# Substitutions in a minibinder against a thioredoxin domain

Target, a thioredoxin domain-containing protein from Gammaproteobacteria: MFKKWVVILALLTSLPSFAFKEGDTLTDTASAGLSLDPNKLTIVDFFAEWCVSCRHELPEVNSLYQTLDGTGVTVVGVDVDEEVEVGLAFQKELGLEFPVINDPQQSLVNEFKPIGMPALYYIYQGQILKVRFGAINNISQVITEDLAEMGVEL

Starting minibinder, 66 residues: DRFNLTLEEAKKIYIAVIKKYGDKLPKSELMDIIKNNFVKKAGEEDFKKMGKDFFYYRYEQYKKLI

Co-folded model of the target and the binder:
């Protein structure tokens, strides 16, 4: 009796608070905040002005984005700078052409809970197919290879 | 990628180290203690994926709460 009660309590108190992982479904809040196209695989890229690795990688992501028309794949950025003007200036400096959601209240980043930055989430119809954290050299090629592993040829 | 340390667990480690040693040790030693706790919980590879800038940014954010 006591052991069964303790197990039930442990299950109720031990639910993991991990970052979104591969196979997870977006919460209703995260889904509403992103408003992703259900017909496309979207690569969601979390970044900030203070992130040196993001600054290095984003031009390659932007170049890849410009080749994605008609492929069924797209990119959406999430800028987590707490000052919107800092984020907007950064985006303009890099000439980013993909859509960017500004997250100055950190509501989206707190839904996703990325452990590292930059963070990439491959999302289709509200399901997370793949997650990458941290700096990625040759990010355009890495994304292309990830998509191929999912059966998506660019 | 799966990561064996949540942001909430990471936040608790930052705050605990800053509260315990913040007035006693320089920032560089605090960051080493925090890093060692992250590596112990999540492993070296997962700590690398966090990223240096994010690791330092989170420290400054959580220090403001104290």
């Amino acid at each position: 009796m006591f052991k069964k009660w303790v197990v039930i309590l442990a299950l109720l108190t031990s639910l993991p608070s991990f970052a979104f992982k591969e196979g997870d479904t977006l919460t209703d809040t995260a889904s509403a905040g992103l408003s992703l196209d259900p017909n496309k695989l979207t690569i969601v890229d979390f970044f900030a002005e203070w992130c040196v690795s993001c600054r290095h990688e984003l031009p390659e992501v932007n170049s890849l984005y410009q080749t994605l028309d008609g492929t069924g794949v797209t990119v959406v950025g999430v800028d987590v700078d707490e000052e919107v003007e800092v984020g907007l200036a950064f985006q303009k400096e890099l000439g980013l052409e993909f859509p960017v959601i500004n997250d100055p209240q950190q509501s989206l980043v707190n839904e996703f809970k990325p452990i590292g930055m930059p963070a990439l989430y491959y999302i289709y119809q509200g399901q997370i197919l793949k997650v990458r954290f941290g700096a990625i050299n040759n990010i355009s090629q890495v994304i292309t290879e990830d998509l191929a592993e999912m059966g998506v040829e660019l | 990628d799966r990561f064996n340390l949540t942001l909430e667990e990471a936040k608790k480690i930052y705050i605990a180290v800053i509260k315990k040693y913040g007035d006693k040790l320089p920032k560089s030693e605090l960051m080493d203690i925090i890093k060692n706790n992250f590596v112990k919980k999540a492993g070296e590879e997962d700590f690398k994926k966090m990223g240096k800038d994010f690791f330092y940014y989170r420290y400054e954010q959580y220090k403001k709460l104290i």

The target site consisted largely of loops, with hydrophobic side chains at Trp50, Ile115 and Met117 and an adjoining strand at Val131 to Phe133. The binder's N-terminal loop met that strand, its first and third helices lay against the Ile115 loop, and its fourth helix covered Trp50. All structures and outcomes here were computed from predictions of the complex, and none was measured.

Each mutant was built on and compared with the baseline, the best design up to that point.

## 1. Leu5Phe

With Leu5Phe, predicted affinity held about steady, and the starting design remained the baseline. Both leucine and phenylalanine at this loop position only grazed target Ile115, so the larger ring apparently found little extra surface to bury.

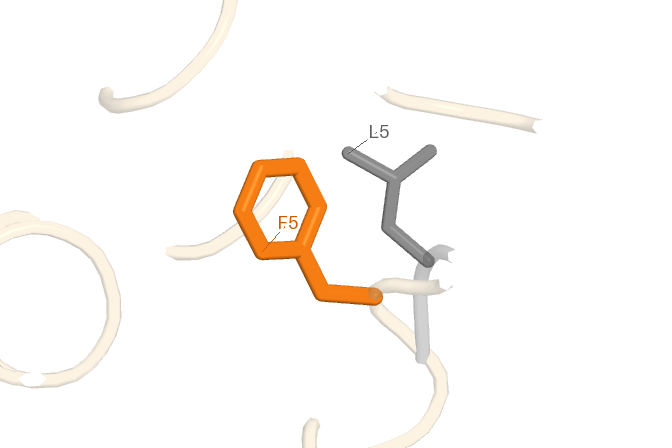
Leu5Phe, with the old side chain gray and the new one orange; target residues, blue in other close-ups, were too distant to draw. These views use one predicted model apiece and draw its polar contacts as dashes; the discussion ignores those that don't recur across predictions.

## 2. Asp1Thr + Leu7Met + Asp53Leu

Set against Asp1Thr + Leu7Met + Asp53Leu, the baseline was predicted to be the far better binder. Binder Asp1 had hydrogen-bonded to target Glu22, Val131 and Phe133, while Leu7 had rested against target Lys113 and Ile115. In helix 4, Asp53 had bonded to the backbone of target Val52, something a leucine side chain cannot do. The mutant could not be placed reliably, and no one substitution could be blamed.

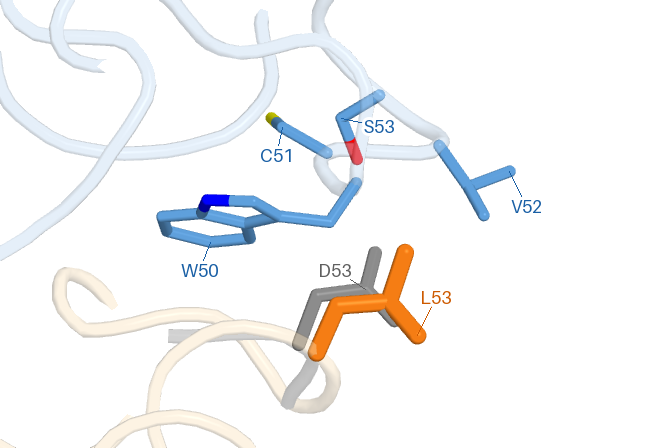
Asp53Leu, superimposed on the baseline pose, beside target Trp50, Cys51, Val52 and Ser53.

## 3. Phe3Glu + Met50Tyr

In the model, Phe3Glu + Met50Tyr appeared to leave the binder worse at binding, and the pair was dropped. Binder Phe3, in the N-terminal loop, and Met50, in helix 3, had both leaned on target Ile115. A charge beside that hydrophobic residue, or a rigid ring replacing flexible methionine, may have fitted poorly, though the mutant's position was uncertain.

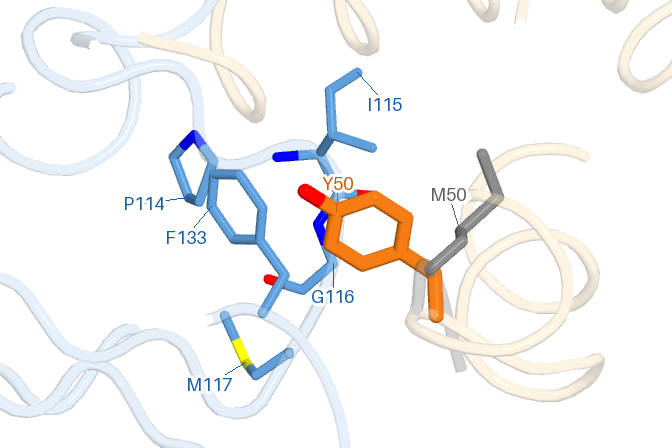
Met50Tyr, overlaid on the baseline pose, with target Pro114 to Met117 and Phe133.

## 4. Lys49Trp + Asp53Val

Lys49Trp + Asp53Val was predicted to weaken binding greatly and was not kept. Lys49, in binder helix 3, had lain against target Phe133 and shared a backbone hydrogen bond with Gly134. No dependable arrangement emerged for the mutant. Tryptophan may have crowded this spot, while valine could not supply the aspartate's bond to target Val52.

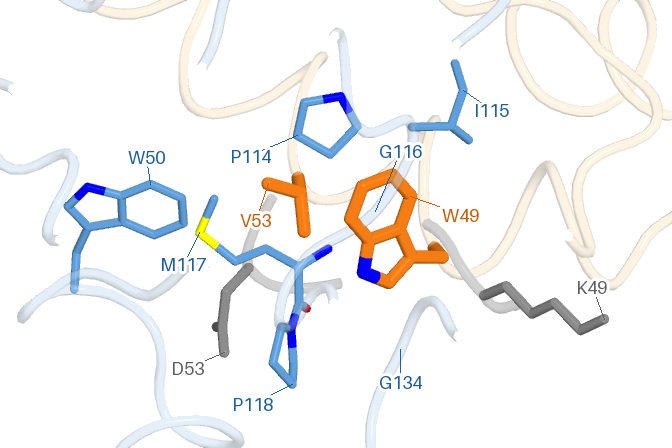
Lys49Trp + Asp53Val, superimposed on the baseline pose, near target Trp50, Pro114 to Pro118 and Gly134.

## 5. Tyr57Lys + Arg58Asn

With Tyr57Lys + Arg58Asn, the modelled binder held the target far less firmly, so the baseline stood. In helix 4, Tyr57 had packed against target Trp50 and hydrogen-bonded to Glu82, whereas binder Arg58 had made no consistent contact. Losing the aromatic ring seemed the likelier cause, but the substitutions were not separated and the new geometry was unresolved.

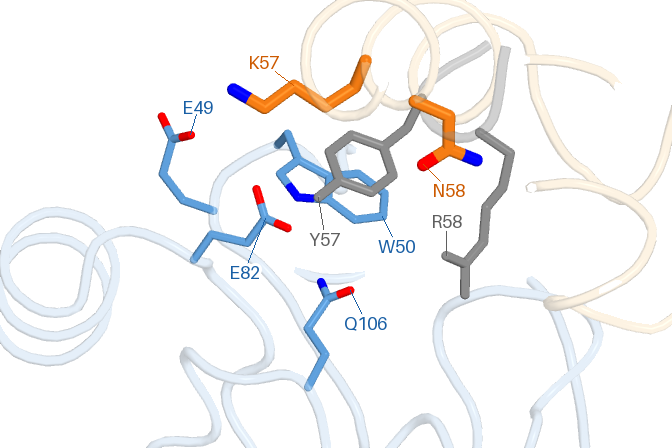
Tyr57Lys + Arg58Asn with target Glu49, Trp50, Glu82 and Gln106.

## 6. Asp1Tyr + Leu7Phe

Asp1Tyr + Leu7Phe was expected to improve binding, and this mutant became the baseline. Binder Tyr1 gave up the aspartate's hydrogen bonds and found no stable partner. In helix 1, however, Phe7 reached target Val109 and Pro114, leaving Ile115 but still touching Lys113. Binder Glu8 also gained a salt bridge to that lysine. The gains along helix 1 apparently outweighed the losses at the terminus.

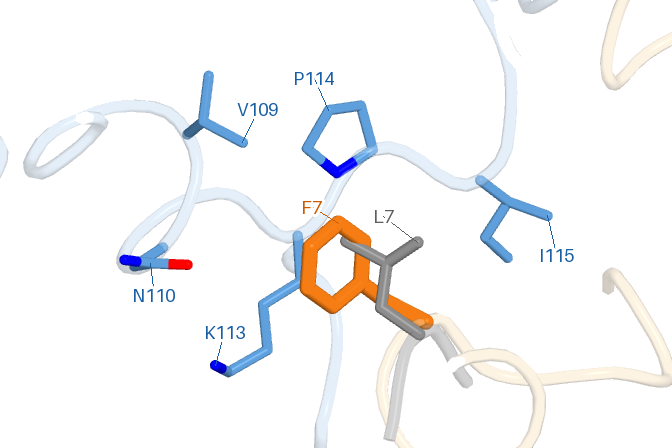
Leu7Phe among target Val109, Asn110, Lys113, Pro114 and Ile115.

## 7. Phe7Leu

As a result of Phe7Leu, predicted affinity fell sharply, and Phe7 was retained. Without the ring against target Val109, Lys113 and Pro114, the binder had no well-defined placement. Because Tyr1 was still present, this reversal isolated position 7 and pointed to phenylalanine, perhaps through its broader surface, as the source of the preceding gain.

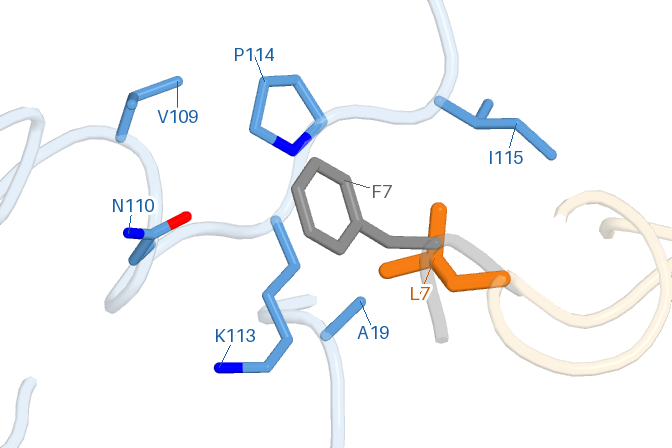
Phe7Leu with target Ala19, Val109, Asn110 and Lys113 to Ile115.

## 8. Tyr1Asp + Leu5Phe + Asp46Tyr

Tyr1Asp + Leu5Phe + Asp46Tyr far outperformed the baseline in predicted binding, and all three substitutions were carried forward. Binder Asp1 recovered its hydrogen bonds to target Glu22, Val131 and Phe133 and settled against Arg132 and Phe133. Binder Arg2 added a bond to the backbone of target Glu22. In helix 3, Tyr46 packed against target Ile115, where aspartate had made no lasting contact.

Binder Phe5 still only brushed the target, and Phe7 lost touch with target Val109 and Pro114. The reattached terminus and the added hydrophobic cover were both plausible contributors.

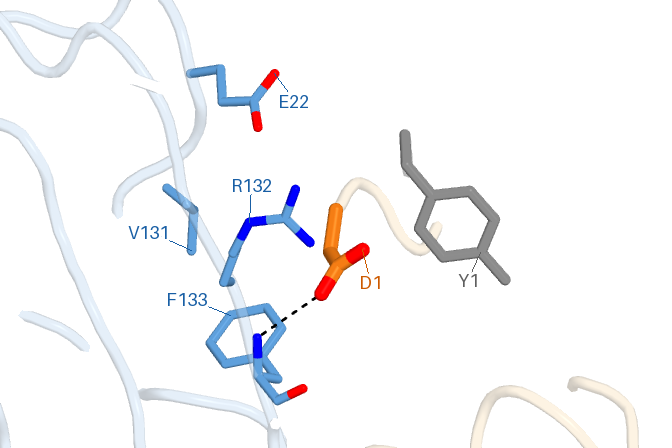
Tyr1Asp beside target Glu22, Val131, Arg132 and Phe133.

## 9. Arg2Asn + Met50Phe + Phe54Ser

In the model, Arg2Asn + Met50Phe + Phe54Ser left the binder much worse at binding and was set aside. Phe54, in helix 4, had spanned target Trp50, Ile115, Gly116 and Met117; the small, polar serine merely skimmed Trp50 and Met117. Binder Phe50 touched target Ile115, Gly116, Phe133 and Gly134 but lacked methionine's backbone bond to Met117.

The binder shifted, with Asn2 disengaged and Asp1 losing its hold on target Glu22, Val131 and Arg132. New contacts from binder Phe7 to target Trp50, Val109 and Met117 evidently did not compensate.

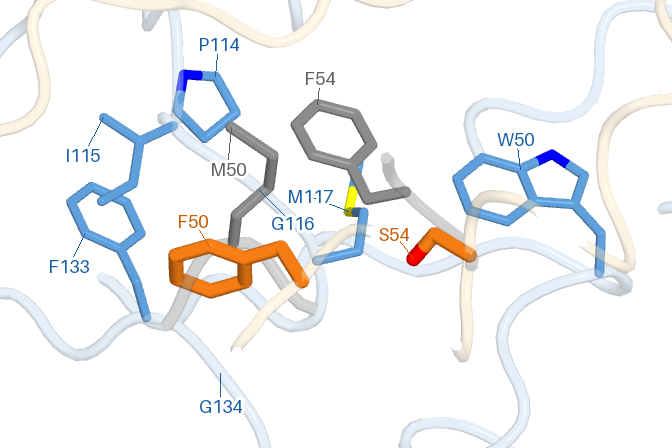
Met50Phe + Phe54Ser with target Trp50, Pro114 to Met117, Phe133 and Gly134.

## 10. Phe3Leu + Lys49Ile + Tyr57Trp

The computation predicted much weaker binding for Phe3Leu + Lys49Ile + Tyr57Trp, leaving the baseline in place. Binder Leu3 still met target Ile115 and Phe133, but Ile49 lost the backbone bond to target Gly134. Binder Trp57 packed against target Trp50, Val80, Gln106 and Val109 without the hydrogen bonds tyrosine had made to Glu82 and Gln106.

Binder Arg58 gained a bond to target Asn110, while binder Asp1 again came partly loose. Extra packing seemed a poor exchange for the lost polar contacts.

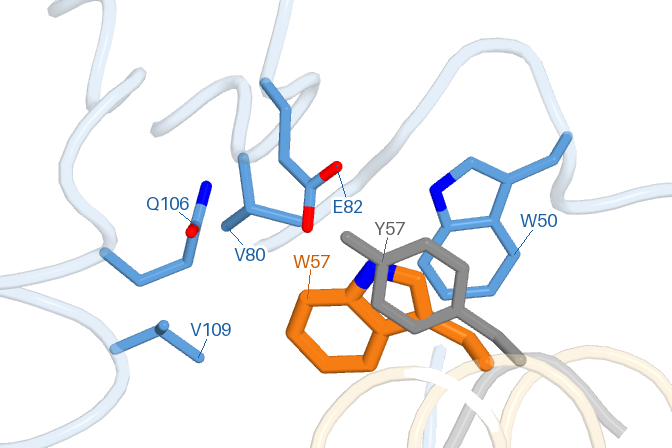
Tyr57Trp among target Trp50, Val80, Glu82, Gln106 and Val109.

## 11. Gln61Lys

With Gln61Lys, the binder was predicted to hold the target more firmly, and the mutant became the baseline. Gln61, in helix 4, had hydrogen-bonded to target Glu82 and Gln106. Lysine kept the bond to Gln106 and formed a salt bridge with Glu82. This substitution stood alone, and its benefit probably came from giving an acidic neighbor a positively charged partner.

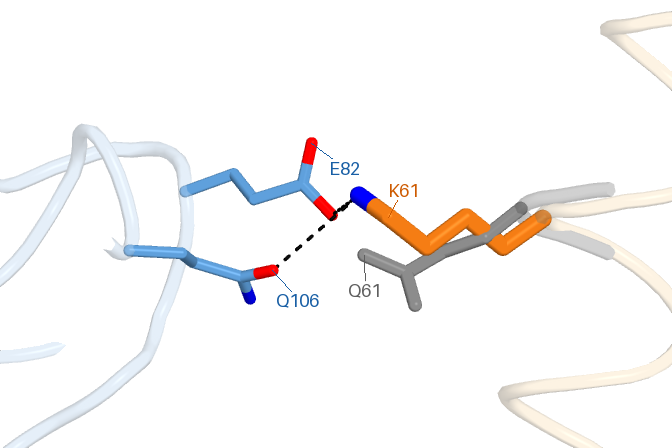
Gln61Lys beside target Glu82 and Gln106.

## 12. Arg2His + Tyr57Leu

Compared with Arg2His + Tyr57Leu, the baseline remained by far the better predicted binder. Binder Arg2 had reached the backbone of target Glu22, which the shorter histidine might miss. Leucine offered neither tyrosine's ring for target Trp50 nor its hydroxyl for Glu82 and Gln106. These explanations stayed tentative because the mutant's orientation was unclear.

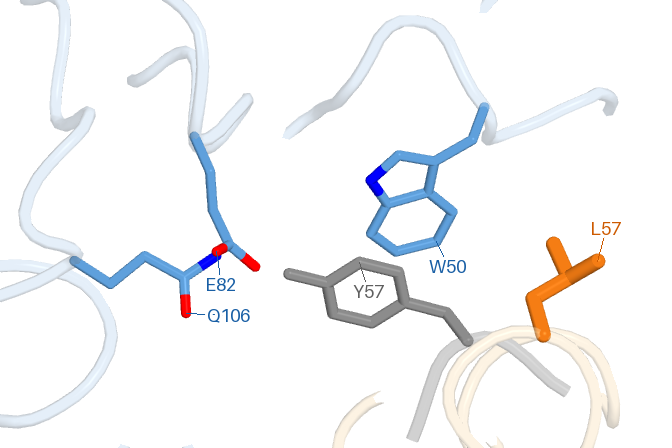
Tyr57Leu, overlaid on the baseline pose, with target Trp50, Glu82 and Gln106.

## 13. Tyr46Arg

Tyr46Arg appeared to make the modelled binder far worse at binding, so tyrosine stayed. Its ring had covered target Ile115, and with arginine no convincing complex was predicted. Together with the earlier aspartate's lack of steady contact, this suggested that a hydrophobic face suited position 46 better than either charge.

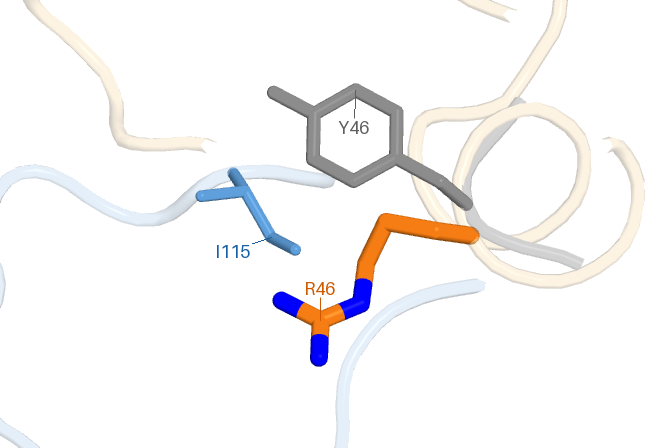
Tyr46Arg next to target Ile115.

## 14. Lys19Glu + Met50Tyr

Lys19Glu + Met50Tyr was predicted to weaken binding severely and was discarded. Binder Met50 had shared a backbone hydrogen bond with target Met117, which a bulky ring might disturb, although the mutant's structure was too uncertain to tell. Lys19, in binder helix 1, had no regular target partner, so contacts could not explain any effect of its charge reversal.

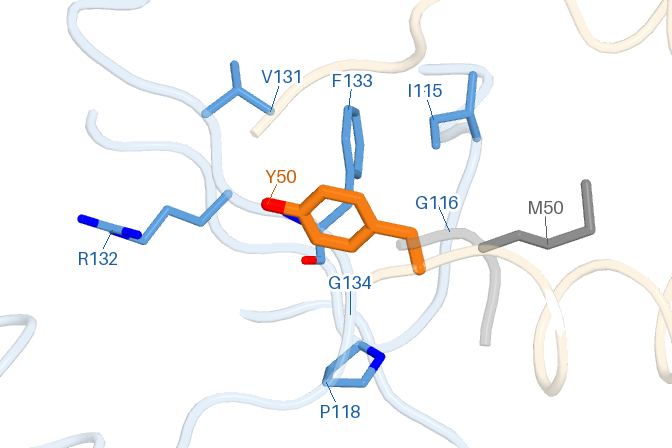
Met50Tyr, superimposed on the baseline pose, near target Ile115, Gly116, Pro118 and Val131 to Gly134.

## 15. Glu8Tyr + Lys49Ile

With Glu8Tyr + Lys49Ile, the binder's computed grip was far weaker, and the baseline was unchanged. Tyrosine could not preserve the salt bridge from binder Glu8 to target Lys113. Isoleucine removed a positive charge near target Arg132, seemingly a benefit, but its branched side chain may have hindered the backbone bond to target Gly134. No trustworthy placement was available to check this.

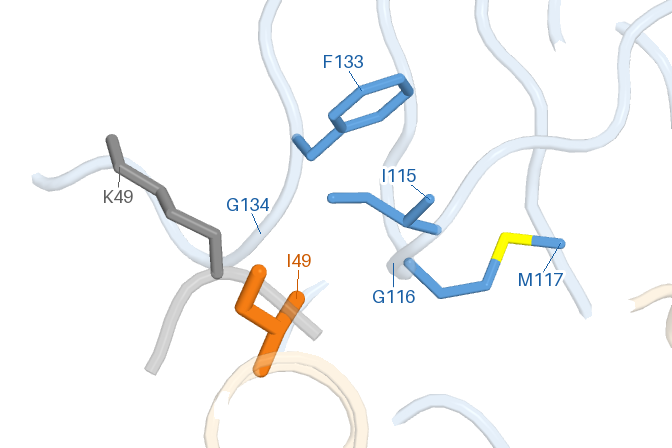
Lys49Ile with target Ile115 to Met117, Phe133 and Gly134.

## 16. Asp1Ala + Glu8Arg + Tyr57Ile

Asp1Ala + Glu8Arg + Tyr57Ile was expected to compromise binding badly and was not adopted. Alanine lacked the carboxylate that had bonded to the backbone of target Phe133. Arginine put a like charge where glutamate had paired with target Lys113, and isoleucine removed the ring and hydroxyl facing target Trp50, Glu82 and Gln106. Any of these could have contributed, and the mutant found no clear seat on the target.

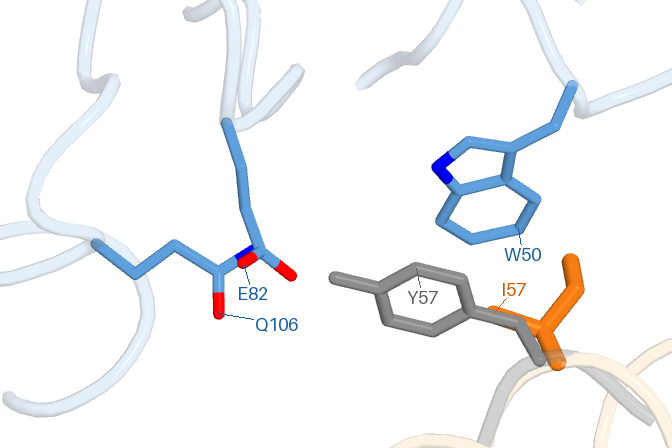
Tyr57Ile, overlaid on the baseline pose, beside target Trp50, Glu82 and Gln106.

## 17. Met50Pro

As a result of Met50Pro, predicted affinity dropped steeply, and methionine was kept. Binder Met50 had engaged target Met117 backbone to backbone, whereas the mutant could not be positioned with confidence. Proline lacks an amide hydrogen and restricts backbone shape, so it may have disrupted that bond, helix 3 or both.

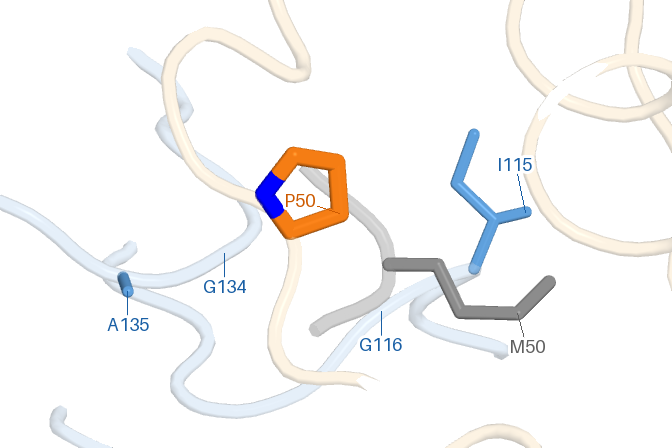
Met50Pro near target Ile115, Gly116, Gly134 and Ala135.

## What this target wants from a binder

The best design overall was mutant 11: DRFNFTFEEAKKIYIAVIKKYGDKLPKSELMDIIKNNFVKKAGEEYFKKMGKDFFYYRYEKYKKLI

It differed from the start by Leu5Phe + Leu7Phe + Asp46Tyr + Gln61Lys and was predicted to bind far better, with a confidently modelled interface.

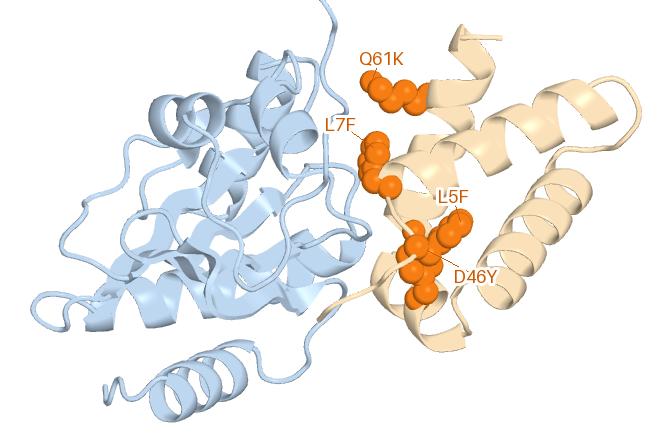
The final complex, with the target pale blue, the binder pale orange and side chains differing from the start as orange spheres.

The predictions favored aromatic side chains over the target's hydrophobic loops: binder Phe54 and Tyr57 on target Trp50, binder Phe3 and Tyr46 on target Ile115, and binder Phe7 alongside target Lys113. Around these, they favored complementary charges, pairing binder Lys61 with target Glu82 and binder Glu8 with target Lys113.

The preferred design also satisfied exposed target backbone. It used the polar side chains of binder Asp1, Arg2 and Asp53, together with the main chain of Asp1 and of the flexible, unbranched Lys49 and Met50. Single substitutions supported the choices at binder positions 7, 46, 50 and 61, and suggested that position 5 accepted leucine or phenylalanine equally. The other preferences rested on combined changes and were less certain.

The predictions argued against leucine at binder position 7, arginine at 46 and proline at 50. More tentatively, they disfavored aromatic rings at 50, bulky or branched residues at 49, hydrophobic replacements for Asp53, a small polar residue at 54, and any loss of tyrosine's combined ring and hydroxyl at 57.